# Nanobody substitutions against a bacterial ester cyclase

Target, a bacterial ester cyclase: MSRDNATIVRQFVDDVITQGNIEAAGKYIWEDVVEQVPLPGQGPGLEGLKDILRAMRTGFPDIVFSIQEQITEHDKVASRFEWTGTHNGEFLGIPATGRPVRVWGIVIDRLEEGRIKDTRIIMDTMSLMGQLGVLPPPPTP

Starting nanobody, numbered sequentially along the chain: EVQLVESGGGLVQTGDSLRLSCAASGSIPDDAILAWFRQAPGKQRELVARVAGDGSTDYADFAKVRFTISRDTAKQTVYLQMSSLRPEDTAVYYCAVFQKMRFYWGQGTQVTVSS

In silico complex, binder last:
């Protein structure tokens, strides 16, 4: 009677990230989750991940996180995503710029018993910094 | 963990030159991006110039001719040489380092250019 893992990941993204129900993250993520590619200053476990999600919502209160495609294999879900927001608060040390952003990335989540147990993420942070006007945009391929 | 301290600001007249310095209290990785930003009253903080780990530089349009950023790796210091200063250059100038996907800022130094 378990939901499939891809559905759980989509529900996590919508409920916690887009709708901002960050304190509900434990419904989708184990307390001892391992982030294999932590952001600077990210603490361990669920609390560290919640801190990053709070930081993102502080910087981008209107954040919308959209899964574009998913691939599942055994206990892993790979999600290609795109998020948008307006930079209306501090993020990664950058005071609010008022600029809109659109950032893509990929996350791979491994689930145990319907909750994320470990994760690794990459997003186009250089493009983000370029859109915010603090670094040059990356060269086009 | 890096702390940045700017110095060299002050009150100058239109046409003057000024050299800003930024000393780091910790070790700055050779591949860090170092930058100067400024914030004028009522405006948002804006990039002035940056220098990458490979020595390449980039400048805002207003700074391309009049300002020069440089780095002294041995002293852990970044400089901004400003020339032909104008009243619109009046701002708090901030040193910044970008490393590990995060900006770290100094407390700023005031530059005031009178006519």
């Amino acid at each position: 009677m378990s939901r499939d893992n891809a559905t759980i990941v989509r529900q996590f993204v919508d409920d916690v990230i887009t709708q901002g129900n960050i304190e509900a993250a434990g419904k989708y993520i184990w307390e001892d989750v391992v982030e294999q590619v932590p952001l600077p200053g990210q603490g361990p476990g669920l609390e560290g991940l919640k801190d990053i999600l709070r930081a993102m919502r502080t910087g981008f209160p209107d954040i919308v996180f959209s899964i574009q495609e998913q691939i599942t294999e055994h206990d892993k879900v790979a999600s290609r995503f795109e998020w948008t927001g307006t930079h209306n608060g501090e993020f990664l040390g950058i005071p609010a710029t008022g600029r809109p952003v659109r950032v893509w990335g990929i996350v791979i989540d491994r689930l145990e018993e319907g909750r994320i147990k470990d994760t690794r993420i990459i997003m186009d942070t250089m493009s983000l910094m370029g859109q915010l006007g603090v670094l040059p945009p990356p060269p086009t391929p | 963990e890096v702390q940045l301290v700017e110095s060299g600001g002050g009150l100058v007249q239109t046409g003057d030159s000024l050299r800003l310095s930024c000393a780091a209290s910790g070790s700055i990785p050779d591949d860090a991006i170092l930058a100067w930003f400024r914030q004028a009253p009522g405006k948002q903080r804006e990039l002035v110039a940056r220098v990458a780990g490979d020595g390449s530089t980039d400048y805002a349009d207003f700074a391309k001719v009049r300002f020069t950023i440089s780095r002294d790796t041995a002293k852990q210091t970044v400089y901004l040489q400003m020339s032909s200063l104008r009243p619109e250059d009046t701002a708090v100038y901030y040193c910044a380092v970008f490393q590990k996907m995060r900006f770290y800022w100094g407390q700023g130094t005031q530059v005031t250019v009178s006519s």

Every structure and effect described here was predicted, and none was measured.

## R50D/F98Y/R102K

With R50D in the nanobody's CDR2 and F98Y/R102K in its CDR3, predicted affinity fell. Neither this mutant nor the starting template could be placed reliably on the target, so contacts offered no explanation.

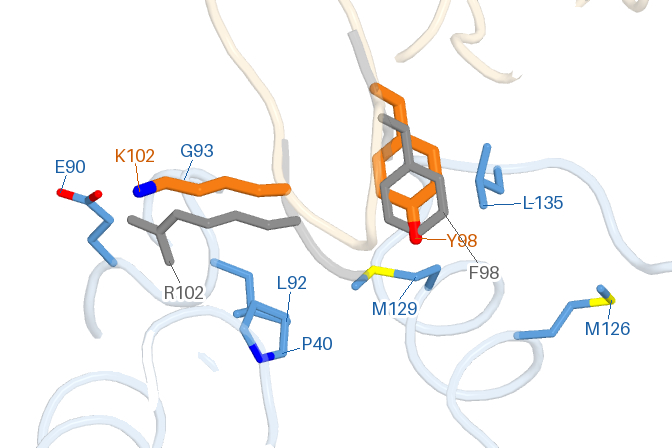
R102K and F98Y (old side chains gray, new ones orange) are shown with target residues in blue, including Leu92, Gly93 and Met129. In every panel, a dashed line is a polar contact in that particular model; the text goes by what most predictions agree on, which may be fewer bonds.

## K100V/R102I/F103M

The CDR3 substitutions K100V/R102I/F103M lowered predicted affinity. The loop became more hydrophobic, but its placement remained too uncertain to interpret.

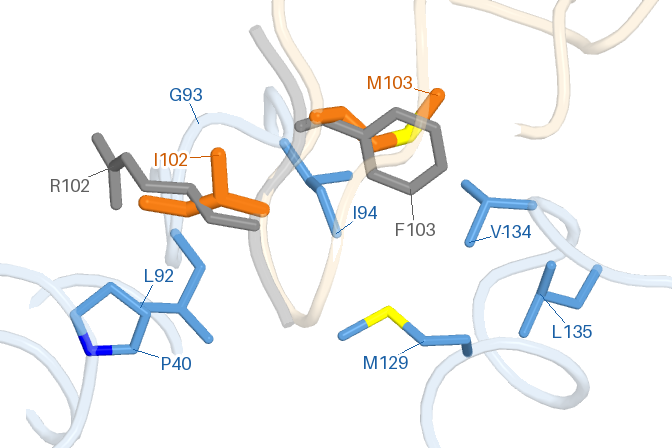
F103M and R102I appear with target Leu92, Ile94 and Val134.

## F103I

Predicted affinity also fell with F103I alone. Without a dependable model of the complex, a preference for a ring over a branched side chain was only an inference.

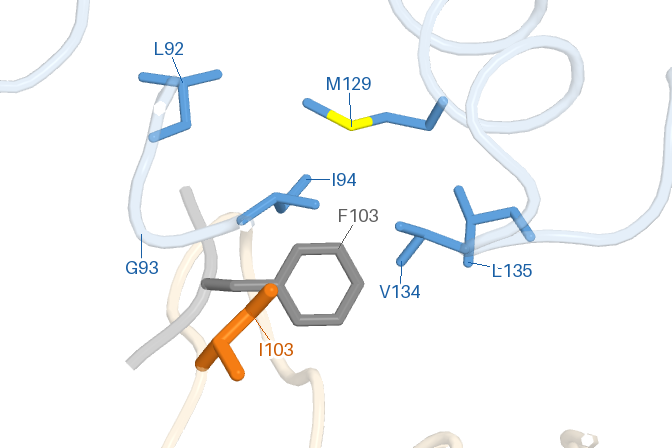
F103I is shown with target Ile94, Val134 and Leu135.

## D58Y/F98Y/R102Y

D58Y/F98Y/R102Y raised predicted affinity and became the template. A credible binding geometry emerged: CDR2 Tyr58 lay against target Pro136, while in CDR3, Tyr98 met target Met129 and Leu135, and Tyr102 met target Leu92 and Gly93. Aromatic rings plausibly suited these nonpolar patches better than charged groups, although no single substitution could be credited.

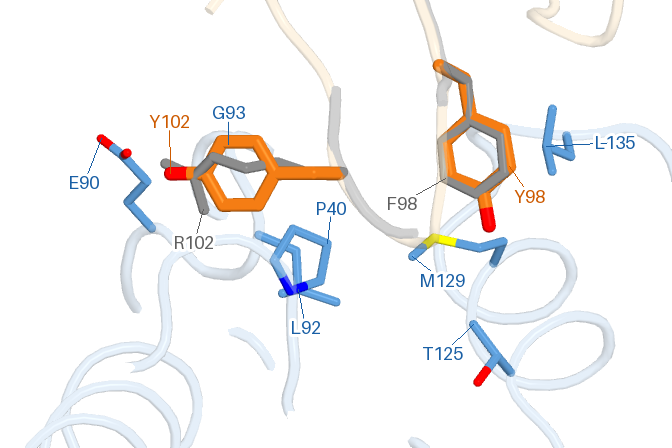
R102Y and F98Y appear with target Leu92, Gly93, Met129 and Leu135.

## Y58V/F103I

On this template, Y58V/F103I made predicted affinity fall. Binder Tyr58 had covered target Pro136, and Phe103 had nestled among target Ile94, Val134 and Leu135, sharing a main-chain hydrogen bond with target Leu92. With both rings replaced by smaller side chains, the nanobody no longer had a reliable placement.

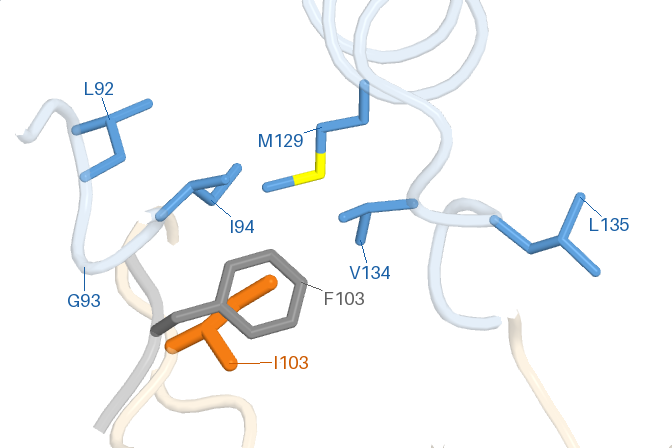
F103I is drawn beside target Leu92, Ile94, Val134 and Leu135.

## Y98I

Y98I left predicted affinity about level and was not kept. Isoleucine lost target Met129 and only grazed target Leu135, which also lost its contact with binder Phe103. The contacts did not explain why this cost so little.

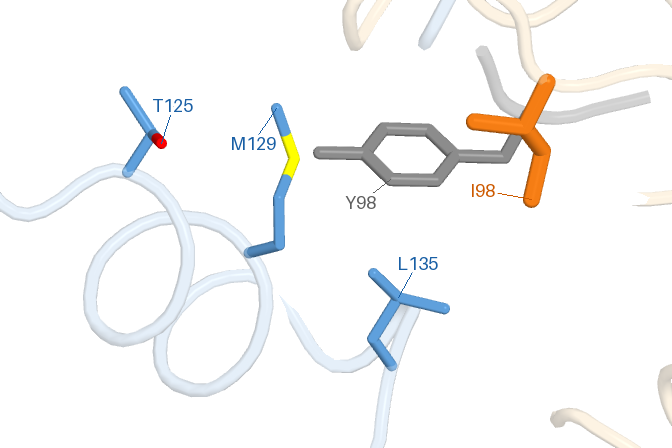
Y98I is shown with target Thr125, Met129 and Leu135.

## R50S

Predicted affinity rose with R50S, which entered the template. Arginine had rested against target Pro136, whereas serine hardly reached it. Removing a bulky positive group beside a nonpolar loop may have outweighed the lost contact.

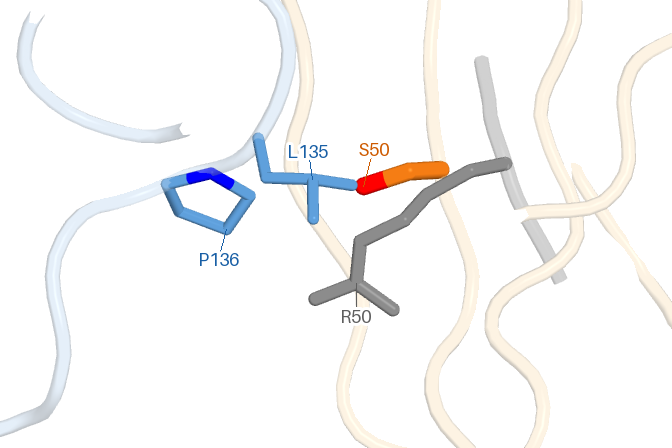
R50S appears beside target Leu135 and Pro136.

## K100N

K100N raised predicted affinity and was carried forward. Both lysine and asparagine only brushed target Pro40, so direct contacts did not account for the gain. Shedding a positive charge was one possible reason.

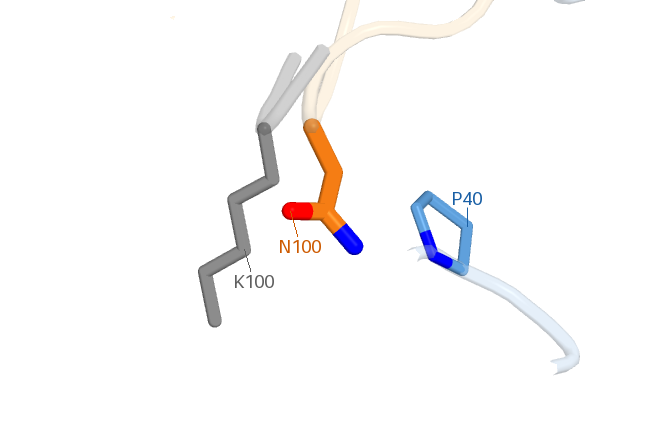
K100N is drawn with target Pro40.

## S50R

The reversion S50R lowered predicted affinity, so serine stayed. Arginine regained its contact with target Pro136, showing again that more contact need not be favorable.

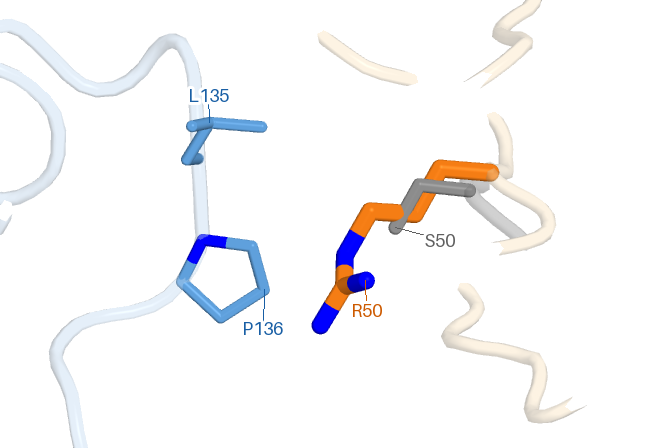
S50R is shown beside target Leu135 and Pro136.

## Y98F/Y102H/F103W

For Y98F/Y102H/F103W, predicted affinity fell. Binder Trp103 and His102 preserved the earlier contacts, and the histidine added a hydrogen bond to the backbone of target Gly93. Binder Phe98 kept target Met129 but traded Leu135 for Met126. Elsewhere, binder Ile33 and Met101 lost target Leu135 and Leu39, respectively. These losses may have outweighed the new bond.

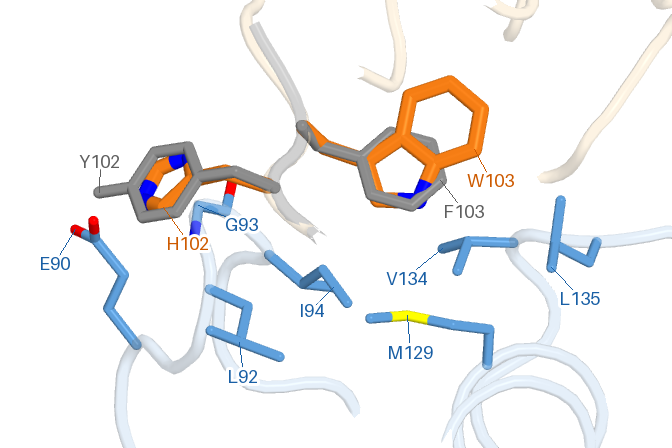
F103W and Y102H appear with target Leu92, Gly93, Ile94 and Val134.

## N100R/Y102R/F103L

N100R/Y102R/F103L brought a steep fall in predicted affinity. Binder Arg100 scarcely reached target Pro40, Arg102 kept target Leu92 but lost Gly93, and Leu103 lost target Leu135. A new contact between binder Met101 and target Leu92 did not compensate. Two rings had gone and two positive charges had arrived, and either change could have contributed.

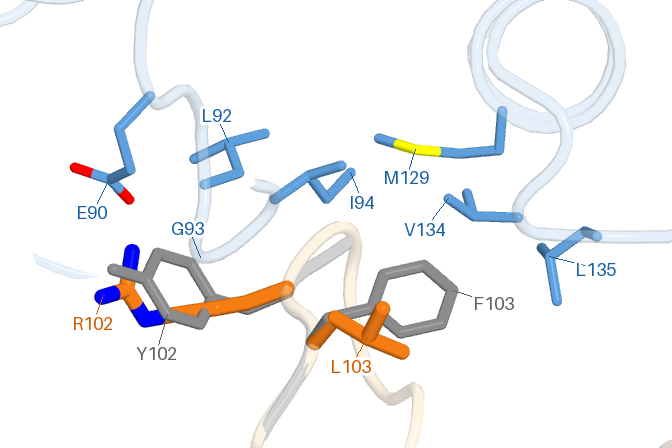
F103L and Y102R are drawn with target Leu92, Gly93, Ile94 and Leu135.

## Y98Q

Predicted affinity fell sharply with Y98Q. Glutamine only skimmed target Met129 and Leu135. Binder Ile33 and Phe103 also lost target Leu135, and binder Met101 lost target Leu39. Since isoleucine had been tolerated, position 98 appeared to need hydrophobic character more than a ring as such.

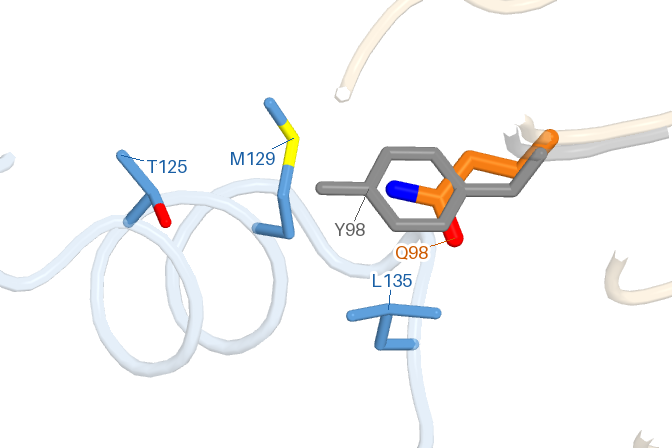
Y98Q is shown with target Thr125, Met129 and Leu135.

## N100R/Y102R

N100R/Y102R caused a large fall in predicted affinity. Binder position 100 remained at the fringe of target Pro40, Arg102 lost target Gly93, and framework Gln44 lost its hydrogen bond to the backbone of target Thr97. This pair was therefore damaging even with binder Phe103 intact.

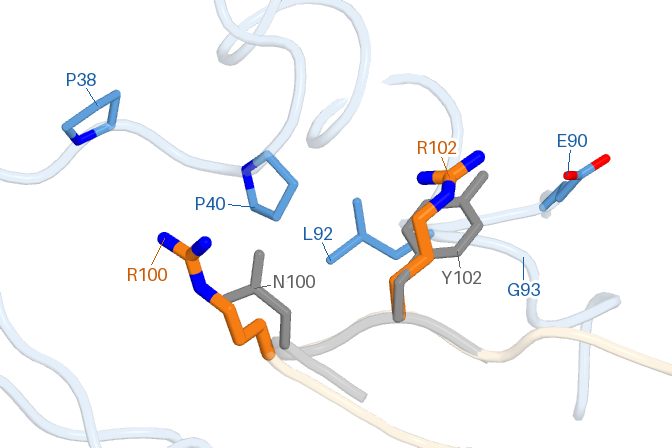
Y102R and N100R appear with target Pro40, Glu90, Leu92 and Gly93.

## N100G/Y102F

With N100G/Y102F, predicted affinity fell. The contacts gave no clear reason, as binder Phe102 still lay on target Leu92 and Gly93, and Gly100 remained marginal to target Pro40. Greater loop flexibility or the missing hydroxyl might have been responsible.

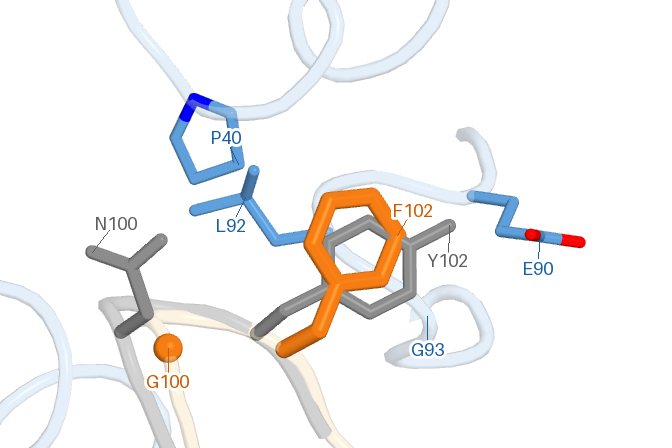
Y102F and N100G are shown with target Pro40, Leu92 and Gly93.

## Y58M/F103M

Y58M/F103M lowered predicted affinity. Both methionines retained the target partners of the rings they replaced, including Pro136 for position 58 and Ile94, Val134 and Leu135 for position 103. Flat, rigid rings may have fitted these surfaces at a lower entropic cost than flexible chains.

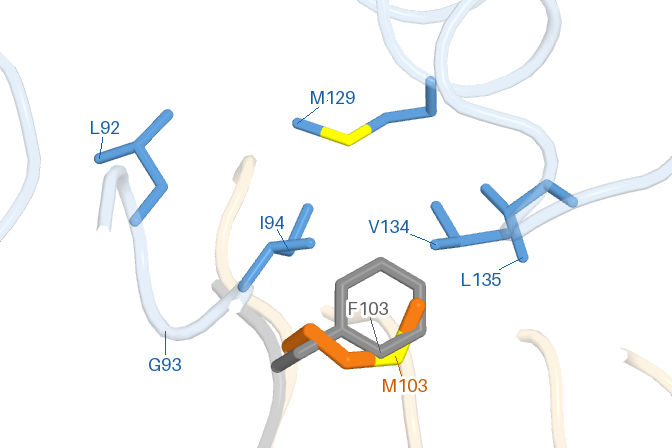
F103M is drawn among target Ile94, Val134 and Leu135.

## F103W

Predicted affinity was essentially unchanged by F103W, and the template kept phenylalanine. Tryptophan held the existing contacts and also reached target Gly93 and Met129, without evident benefit. This suggested that the fall with Y98F/Y102H/F103W had come from the other substitutions or from the combination.

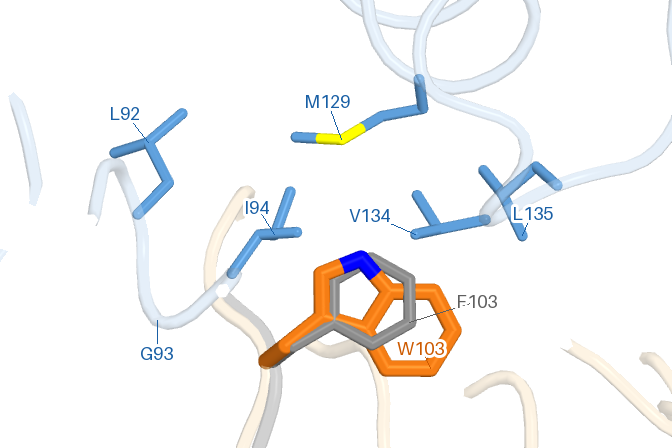
F103W appears with target Gly93, Ile94, Met129 and Val134.

## Y98F/Y102R

Y98F/Y102R made predicted affinity fall. Both positions retained their packing partners, and binder Arg102 gained a salt bridge with target Glu90, but binder Gln44 lost its bond to target Thr97. The salt bridge may not have repaid that loss and the cost of stripping water from two charges.

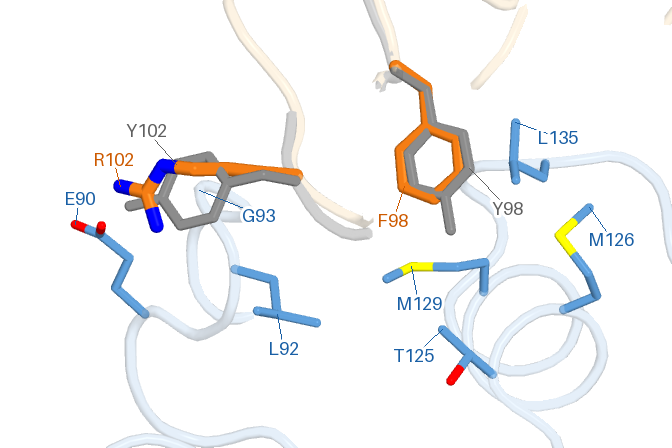
Y102R and Y98F are shown with target Glu90, Leu92, Met129 and Leu135.

## S50Q/Y58W

Predicted affinity rose with S50Q/Y58W, and both substitutions were kept. Binder Gln50 leaned on target Pro136, which serine had hardly reached, while Trp58 maintained tyrosine's contact with the same proline. A longer neutral side chain and a broader ring plausibly enclosed it better, though their contributions were not separated.

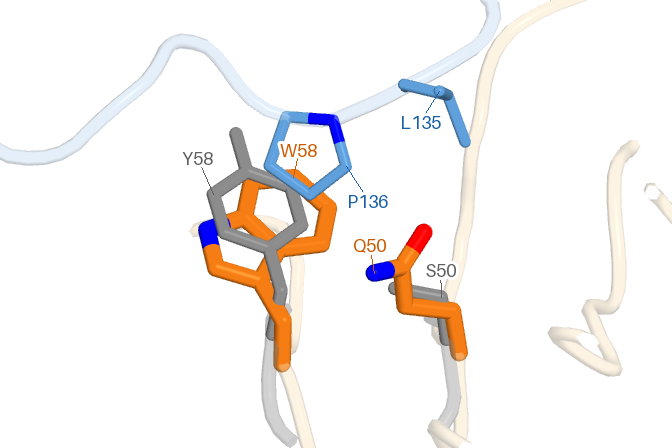
Y58W and S50Q appear beside target Leu135 and Pro136.

## R50Q/D58W/F98Y/K100N/R102Y

The best design carried these substitutions relative to the start: EVQLVESGGGLVQTGDSLRLSCAASGSIPDDAILAWFRQAPGKQRELVAQVAGDGSTWYADFAKVRFTISRDTAKQTVYLQMSSLRPEDTAVYYCAVYQNMYFYWGQGTQVTVSS

Its predicted affinity had risen far above that of the starting nanobody, although confidence in its modelled interface was only moderate.

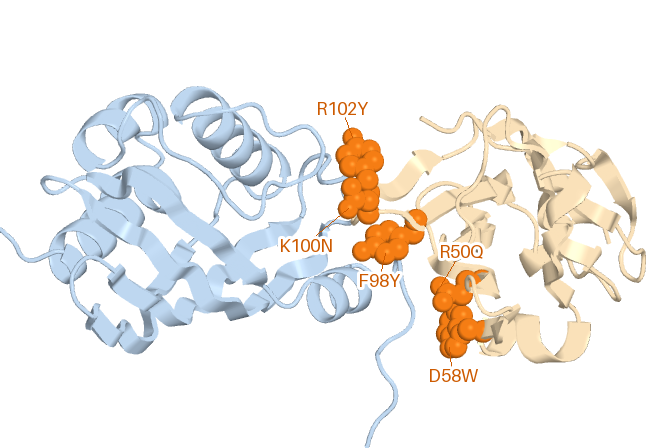
The whole complex shows the target in pale blue and the nanobody in pale orange, with substituted side chains as orange spheres.

## What the predictions favored

The predictions favored a largely hydrophobic CDR3. Binder position 98 needed a hydrophobic side chain facing target Met129 and Leu135, with tyrosine and isoleucine about equal. Position 103 suited phenylalanine or tryptophan against target Ile94, Val134 and Leu135. Tyrosine fared best at 102, over target Leu92 and Gly93, though it was never varied alone, and asparagine outperformed lysine at 100. In CDR2, a large aromatic at 58 and a neutral polar residue at 50 suited target Pro136.

Unchanged binder residues completed the interface. Met101 contacted target Leu39, Pro40 and Thr125, while framework Phe37 and Leu47 covered the target loop from Val134 to Pro136. Binder Trp105 engaged target Gly93 and Pro95, and binder Gln44 hydrogen-bonded to target Thr97 and Arg99.

The predictions disfavored arginine at binder position 50, paired arginines at 100 and 102, glutamine at 98, and replacing the rings at 58 and 103 with aliphatic side chains.